# Substitutions in an antibody Fv against an ISAzo13 family transposase

Target, an ISAzo13 family transposase from Cyanophyceae: MAKKVPIEVNADLKLLYRQTSEKLRGCDQRQFMAQLVQQWGRGGYTFAEKELGWNRRTIRKGMMGLTHGLSIADGF

Starting Fv, numbered sequentially along each chain: VH: EVQLVESGGGLVQPGGSLRLSCATSGYTIGDFSSHWMRQAPGKGLEWVAGITEGATSTSYADSVKGRFTISVDKSKNTLYLQMNSLRAEDTAVYYCARGPSKDSDDPDDDSMVWGQGTLVTVSS VL: DIQMTQSPSSLSASVGDRVTITCRASQDIQDFLNWYQQKPGKAPKLLIYYAEILESGVPSRFSGSGSGTDYTLTISSLQPEDFATYYCQQFWIVPFTFGAGTKVEIK

All structures and effects on binding described here were computed, and none was measured.

## The light-chain loops and CDR-H2

With VL Tyr50Lys/Glu52Asp, the Fv was predicted to engage the target less well than the starting design. Neither molecule settled into a reliable pose, so no contacts could explain the result. The starting design remained the incumbent.

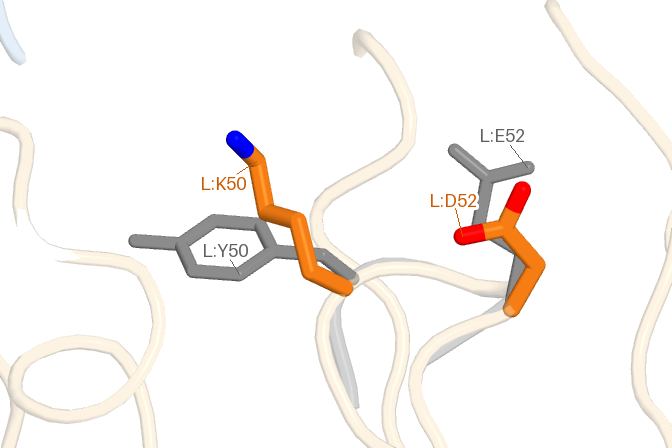
VL Tyr50Lys/Glu52Asp, with the old binder laid onto the new pose, has old side chains in gray and new in orange, while target residues, blue elsewhere, are too distant to draw. Each close-up shows one of several predicted models, with close polar atoms joined by dashes; a bond that most other predictions lack is treated as absent in the text.

Under VL Gln30Tyr, predicted affinity rose. A defined pose emerged, in which this CDR-L1 tyrosine lay against target Gln38 and Met63 and made a backbone hydrogen bond to target Tyr45. The broad ring probably supplied a packing surface that flexible glutamine could not. This mutant became the incumbent.

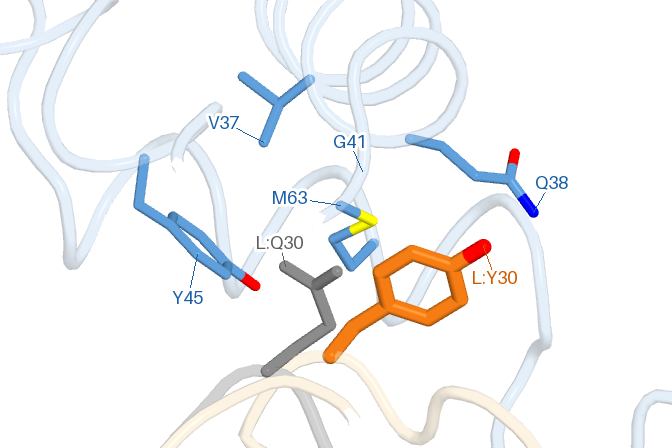
VL Gln30Tyr is shown with target Gln38, Tyr45 and Met63.

The VH Ser57Asp/VL Phe32Trp mutant was modelled as binding far more loosely and was set aside. VL Phe32 had rested on target Met63 and Met64, while VH Ser57 only grazed target Leu70 and Ala73. Afterwards the pose could no longer be trusted. An indole may have been too large for the methionine surface, or a carboxylate unwelcome beside leucine.

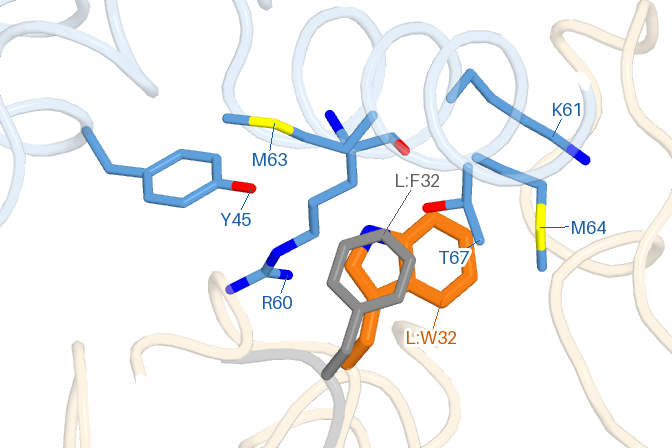
VL Phe32Trp is shown with target Arg60, Met63 and Met64.

## CDR-H3, CDR-L1 and the target's methionines

VH Lys102Tyr behaved in the model much like the incumbent and was not kept. The CDR-H3 lysine had touched target Met64, and the tyrosine reached Gly65 and His68 as well. VL Phe91 also picked up target Met64, but VL Trp92 lost its backbone hydrogen bond to target Thr67, which may have cancelled the extra packing.

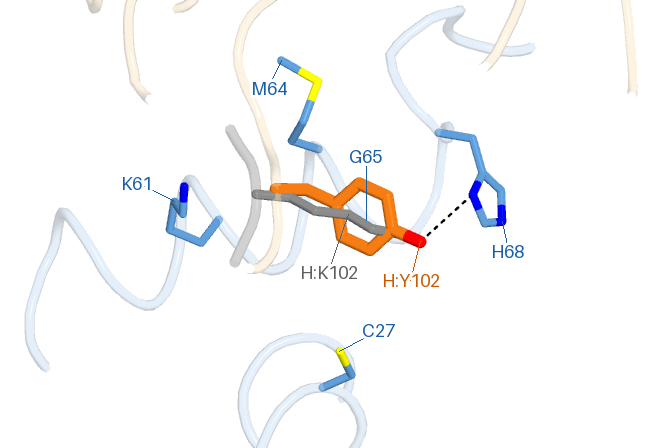
VH Lys102Tyr is shown with target Met64, Gly65 and His68.

The computed verdict on VH Thr52Ser/VL Phe32Leu was greatly improved binding. VL Leu32 kept both target methionines and added Arg60, and VH Ser52 added target Gly69 to the existing Leu70 contact. The pose shifted, bringing VH Pro100 onto target His68 and VL Asp31 onto target Arg60. Target Arg30 traded a salt bridge with VH Asp103 for a backbone hydrogen bond with VH Lys102. Smaller side chains may have let the Fv seat better, though neither substitution was tested alone. Both were carried forward.

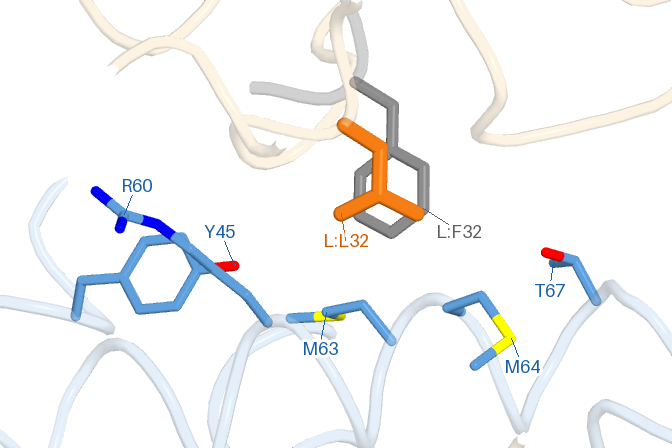
VL Phe32Leu is shown with target Arg60, Met63 and Met64.

For VH Ser101Asp/Asp110Gln, the prediction was a large loss. VH Asp110 had formed a salt bridge with target Lys61, whereas VH Ser101 merely brushed target Lys61 and Met64. The mutant had no dependable pose and was dropped. Losing the ion pair was a plausible cause, and the new aspartate evidently did not compensate, but it could also have done harm itself.

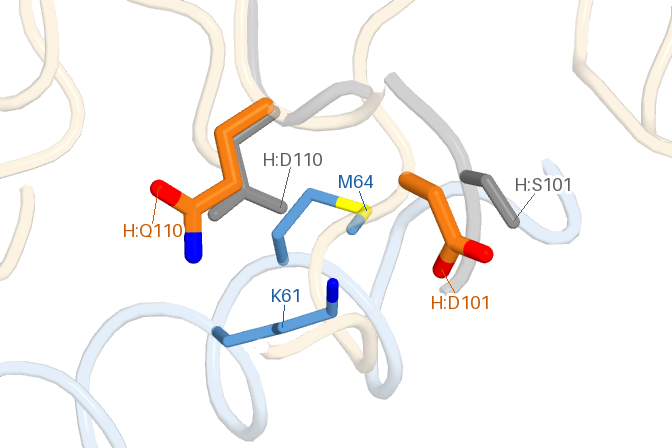
VH Ser101Asp/Asp110Gln, laid onto the earlier design's pose, is shown with target Lys61 and Met64.

With VL Tyr30Met/Phe96Leu, engagement was expected to weaken, and the incumbent stood. VL Met30 kept the backbone hydrogen bond and the Met63 contact on the target, but no longer packed against Gln38 or Tyr45. In CDR-L3, Leu96 failed to hold target His68 as the phenylalanine had. VH Pro100 also left that histidine, although VH Lys102 gained target Cys27. The removal of either ring could have been responsible.

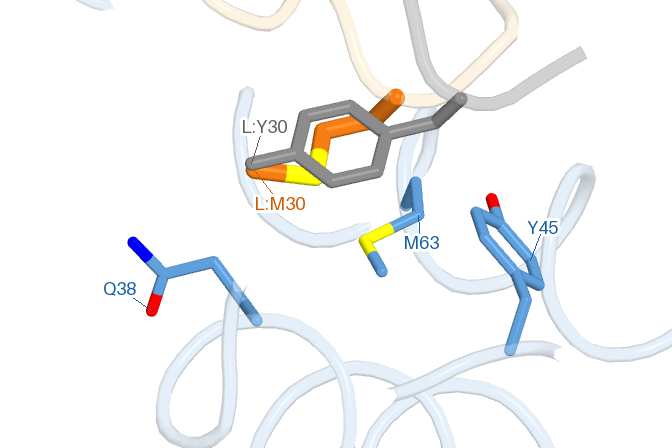
VL Tyr30Met is shown with target Gln38, Tyr45 and Met63.

Under VL Tyr30Ser alone, computed affinity fell. Serine likewise preserved the backbone bond and target Met63 while giving up packing on target Gln38 and Tyr45. New contacts from VH Ser101 and Asp110 to target Lys61, and from VL Tyr49 to target Arg57, did not make up the difference. This suggested that the ring's packing mattered in its own right, and the tyrosine stayed.

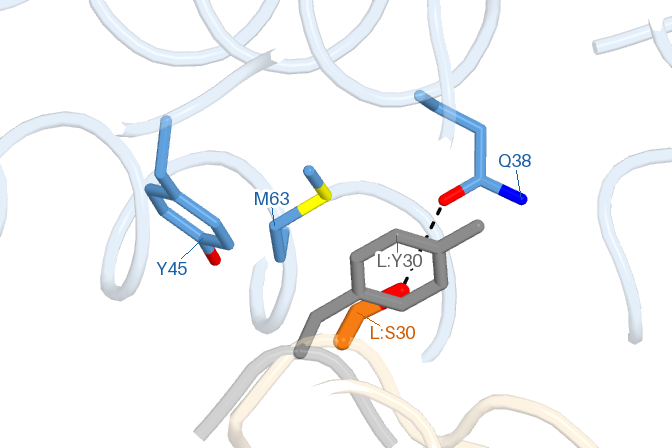
VL Tyr30Ser is shown with target Gln38, Tyr45 and Met63.

## Around the target's arginines

VL Asp31Glu/Glu52Asp was predicted to bind more tightly. The longer VL Glu31 kept the salt bridges to target Arg56 and Arg60 and also lay against target Tyr45. The shorter VL Asp52 retained its salt bridge to target Arg60, but lost its packing there and its bridge to Arg57. Both positions still offered acids to this basic patch, and the mixed contact changes did not clearly explain the gain. The pair became the incumbent.

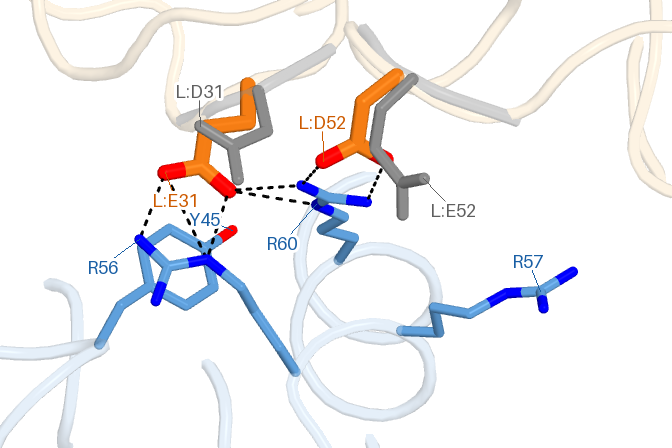
VL Asp31Glu/Glu52Asp is shown with target Tyr45, Arg56, Arg57 and Arg60.

VH Lys102Asn/VL Tyr30Phe behaved as a near equivalent of the incumbent in the prediction and was not adopted. VL Phe30 reproduced the tyrosine's contacts, suggesting that the hydroxyl was dispensable. VH Asn102 lost target Gly65 but kept Met64 and the backbone hydrogen bond to Arg30. VL Val94 gained a backbone bond to target Ser71.

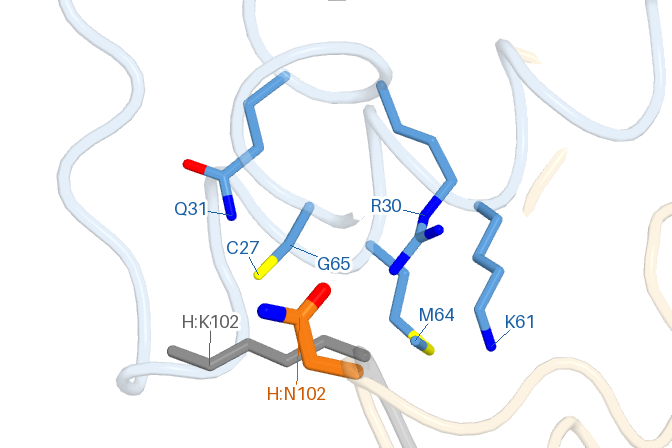
VH Lys102Asn is shown with target Arg30, Met64 and Gly65.

The modelled verdict on VL Tyr30His/Val94Phe was reduced binding, so neither was kept. VL His30 made the same contacts as tyrosine, and VL Phe94 packed against target Leu70, which valine had scarcely reached. However, VH Pro100 and VL Phe91 lost their packing on target His68, and VH Lys102 left target Met64. The bulky phenylalanine may have disturbed its neighbours, or the smaller, more polar imidazole may have packed less well.

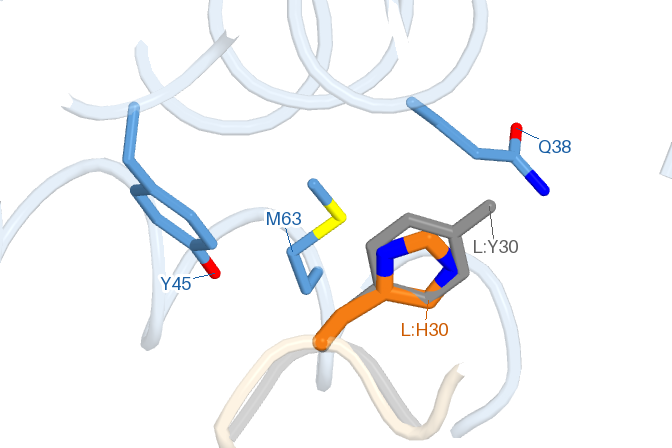
VL Tyr30His is shown with target Gln38, Tyr45 and Met63.

The computed call for VL Asp52Lys/Phe96Gly was a large loss, leaving the incumbent in place. VL Lys52 replaced a salt bridge with a positive charge close to target Arg56 and Arg60, and VL Tyr50 lost its backbone hydrogen bond to that Arg60. VL Gly96 had no side chain to offer target His68. Repulsion and lost packing probably both contributed, though their shares could not be separated.

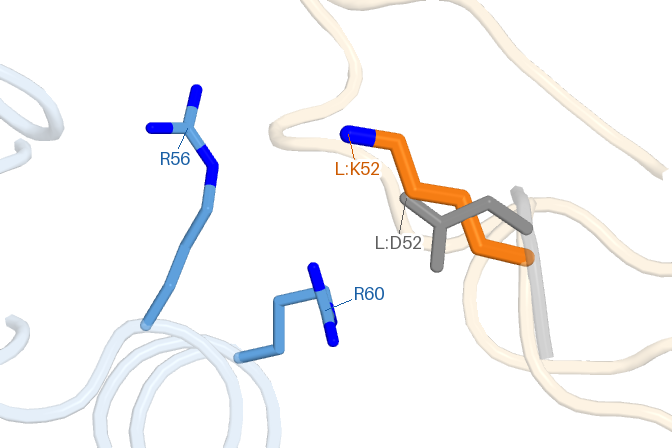
VL Asp52Lys is shown with target Arg56 and Arg60.

## The target's Leu70 loop and neighbouring helices

With VH Gly50Ile/Ser57Ala, engagement was expected to stay about the same, and the pair was not taken forward. Both CDR-H2 positions went from glancing contact to packing against target Leu70, and VH Asp110 gained packing on target Lys61. Meanwhile VH Ser52 lost target Leu70 and VH Pro100 lost target His68. The added hydrophobic surface seemed only to redistribute contacts.

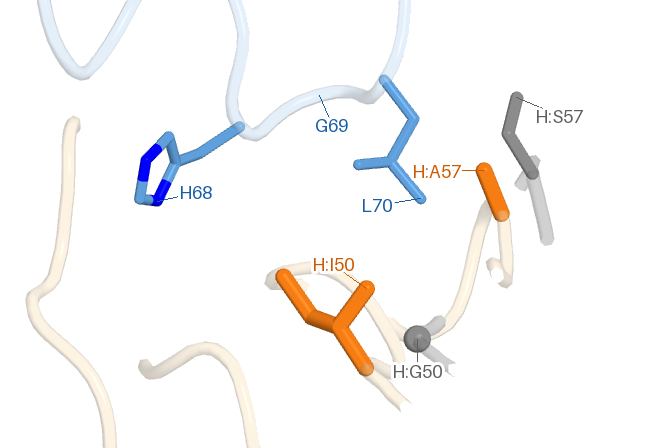
VH Gly50Ile/Ser57Ala is shown with target His68, Gly69 and Leu70.

Under VL Tyr30Gln/Glu31Asp, which restored two starting residues, predicted affinity dropped sharply, and the mutant was discarded. VL Gln30 lost target Gln38, as methionine and serine had, and VL Ile93 came away from target Thr67. VL Asp31 kept all the glutamate's contacts, including target Tyr45. The missing ring was therefore the likelier cause, although the shorter acid could not be excluded.

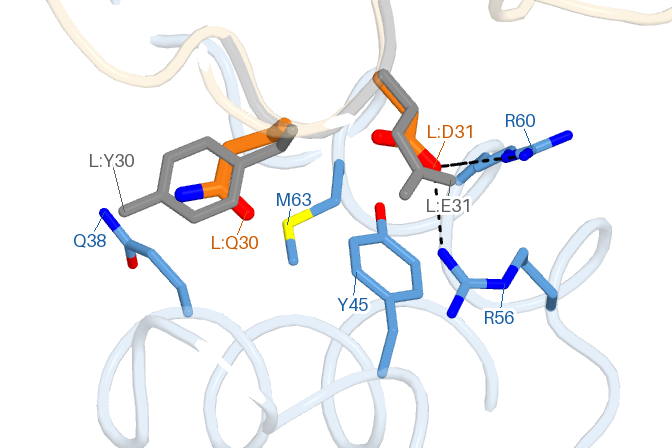
VL Tyr30Gln/Glu31Asp is shown with target Gln38, Tyr45, Arg56, Arg60 and Met63.

VL Leu32Ala/Ile93Leu was modelled as binding much more loosely and was not kept. VL Leu32 had covered target Arg60, Met63 and Met64, and VL Ile93 had rested on target Thr67, but neither replacement made a lasting contact. The pose moved, costing VH Ser52 its contact with target Gly69, VH Pro100 its packing on target His68, and VL Phe91 its backbone bond to that histidine. VH Asp103 gained a backbone bond to target Arg30. Alanine was probably too short, and leucine's different branching may also have fitted poorly.

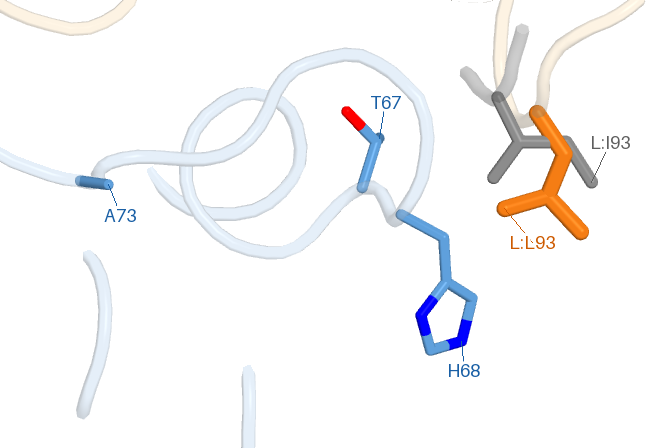
VL Ile93Leu is shown with target Thr67, His68 and Ala73.

## What the target wants from a binder

The best design carried VH Thr52Ser and VL Gln30Tyr/Asp31Glu/Phe32Leu/Glu52Asp. It had a confidently modelled interface and was predicted to bind far better than the start.

Final Fv: VH: EVQLVESGGGLVQPGGSLRLSCATSGYTIGDFSSHWMRQAPGKGLEWVAGISEGATSTSYADSVKGRFTISVDKSKNTLYLQMNSLRAEDTAVYYCARGPSKDSDDPDDDSMVWGQGTLVTVSS VL: DIQMTQSPSSLSASVGDRVTITCRASQDIYELLNWYQQKPGKAPKLLIYYADILESGVPSRFSGSGSGTDYTLTISSLQPEDFATYYCQQFWIVPFTFGAGTKVEIK

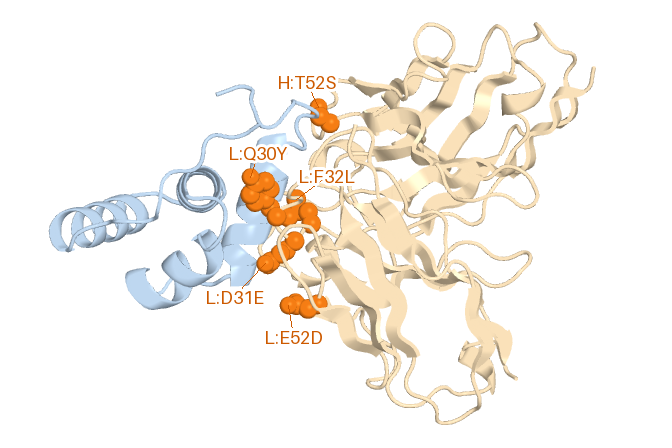
The final complex shows the target in pale blue, the binder in pale orange and the side chains that differ from the start as orange spheres.

The predictions favored an aromatic ring at VL 30, against target Gln38 and Met63. Tyrosine had the clearest support, and phenylalanine appeared to serve too. At VL 32 they favored a medium-sized hydrophobic residue over target Met63 and Met64, with leucine in the best design and tryptophan and alanine each in a much poorer double mutant.

They also favored acids facing the target's basic residues: VL Glu31 at Arg56 and Arg60, VL Asp52 at Arg60, VH Asp110 at Lys61 and VH Asp105 at Arg30, though the last was never varied. Target Thr67 and His68 were held by VL Phe91, Trp92, Ile93 and Phe96 together with VH Pro100, while the small VH Ser52 lay against target Gly69 and Leu70. VH 102 appeared tolerant of different side chains.

The predictions argued against small or flexible residues at VL 30. On the weaker evidence of paired substitutions, they also disfavored a positive charge at VL 52, neutralizing VH Asp110, and shrinking VL Phe96. Extra bulk against target Leu70 brought no predicted benefit and coincided with lost packing on target His68.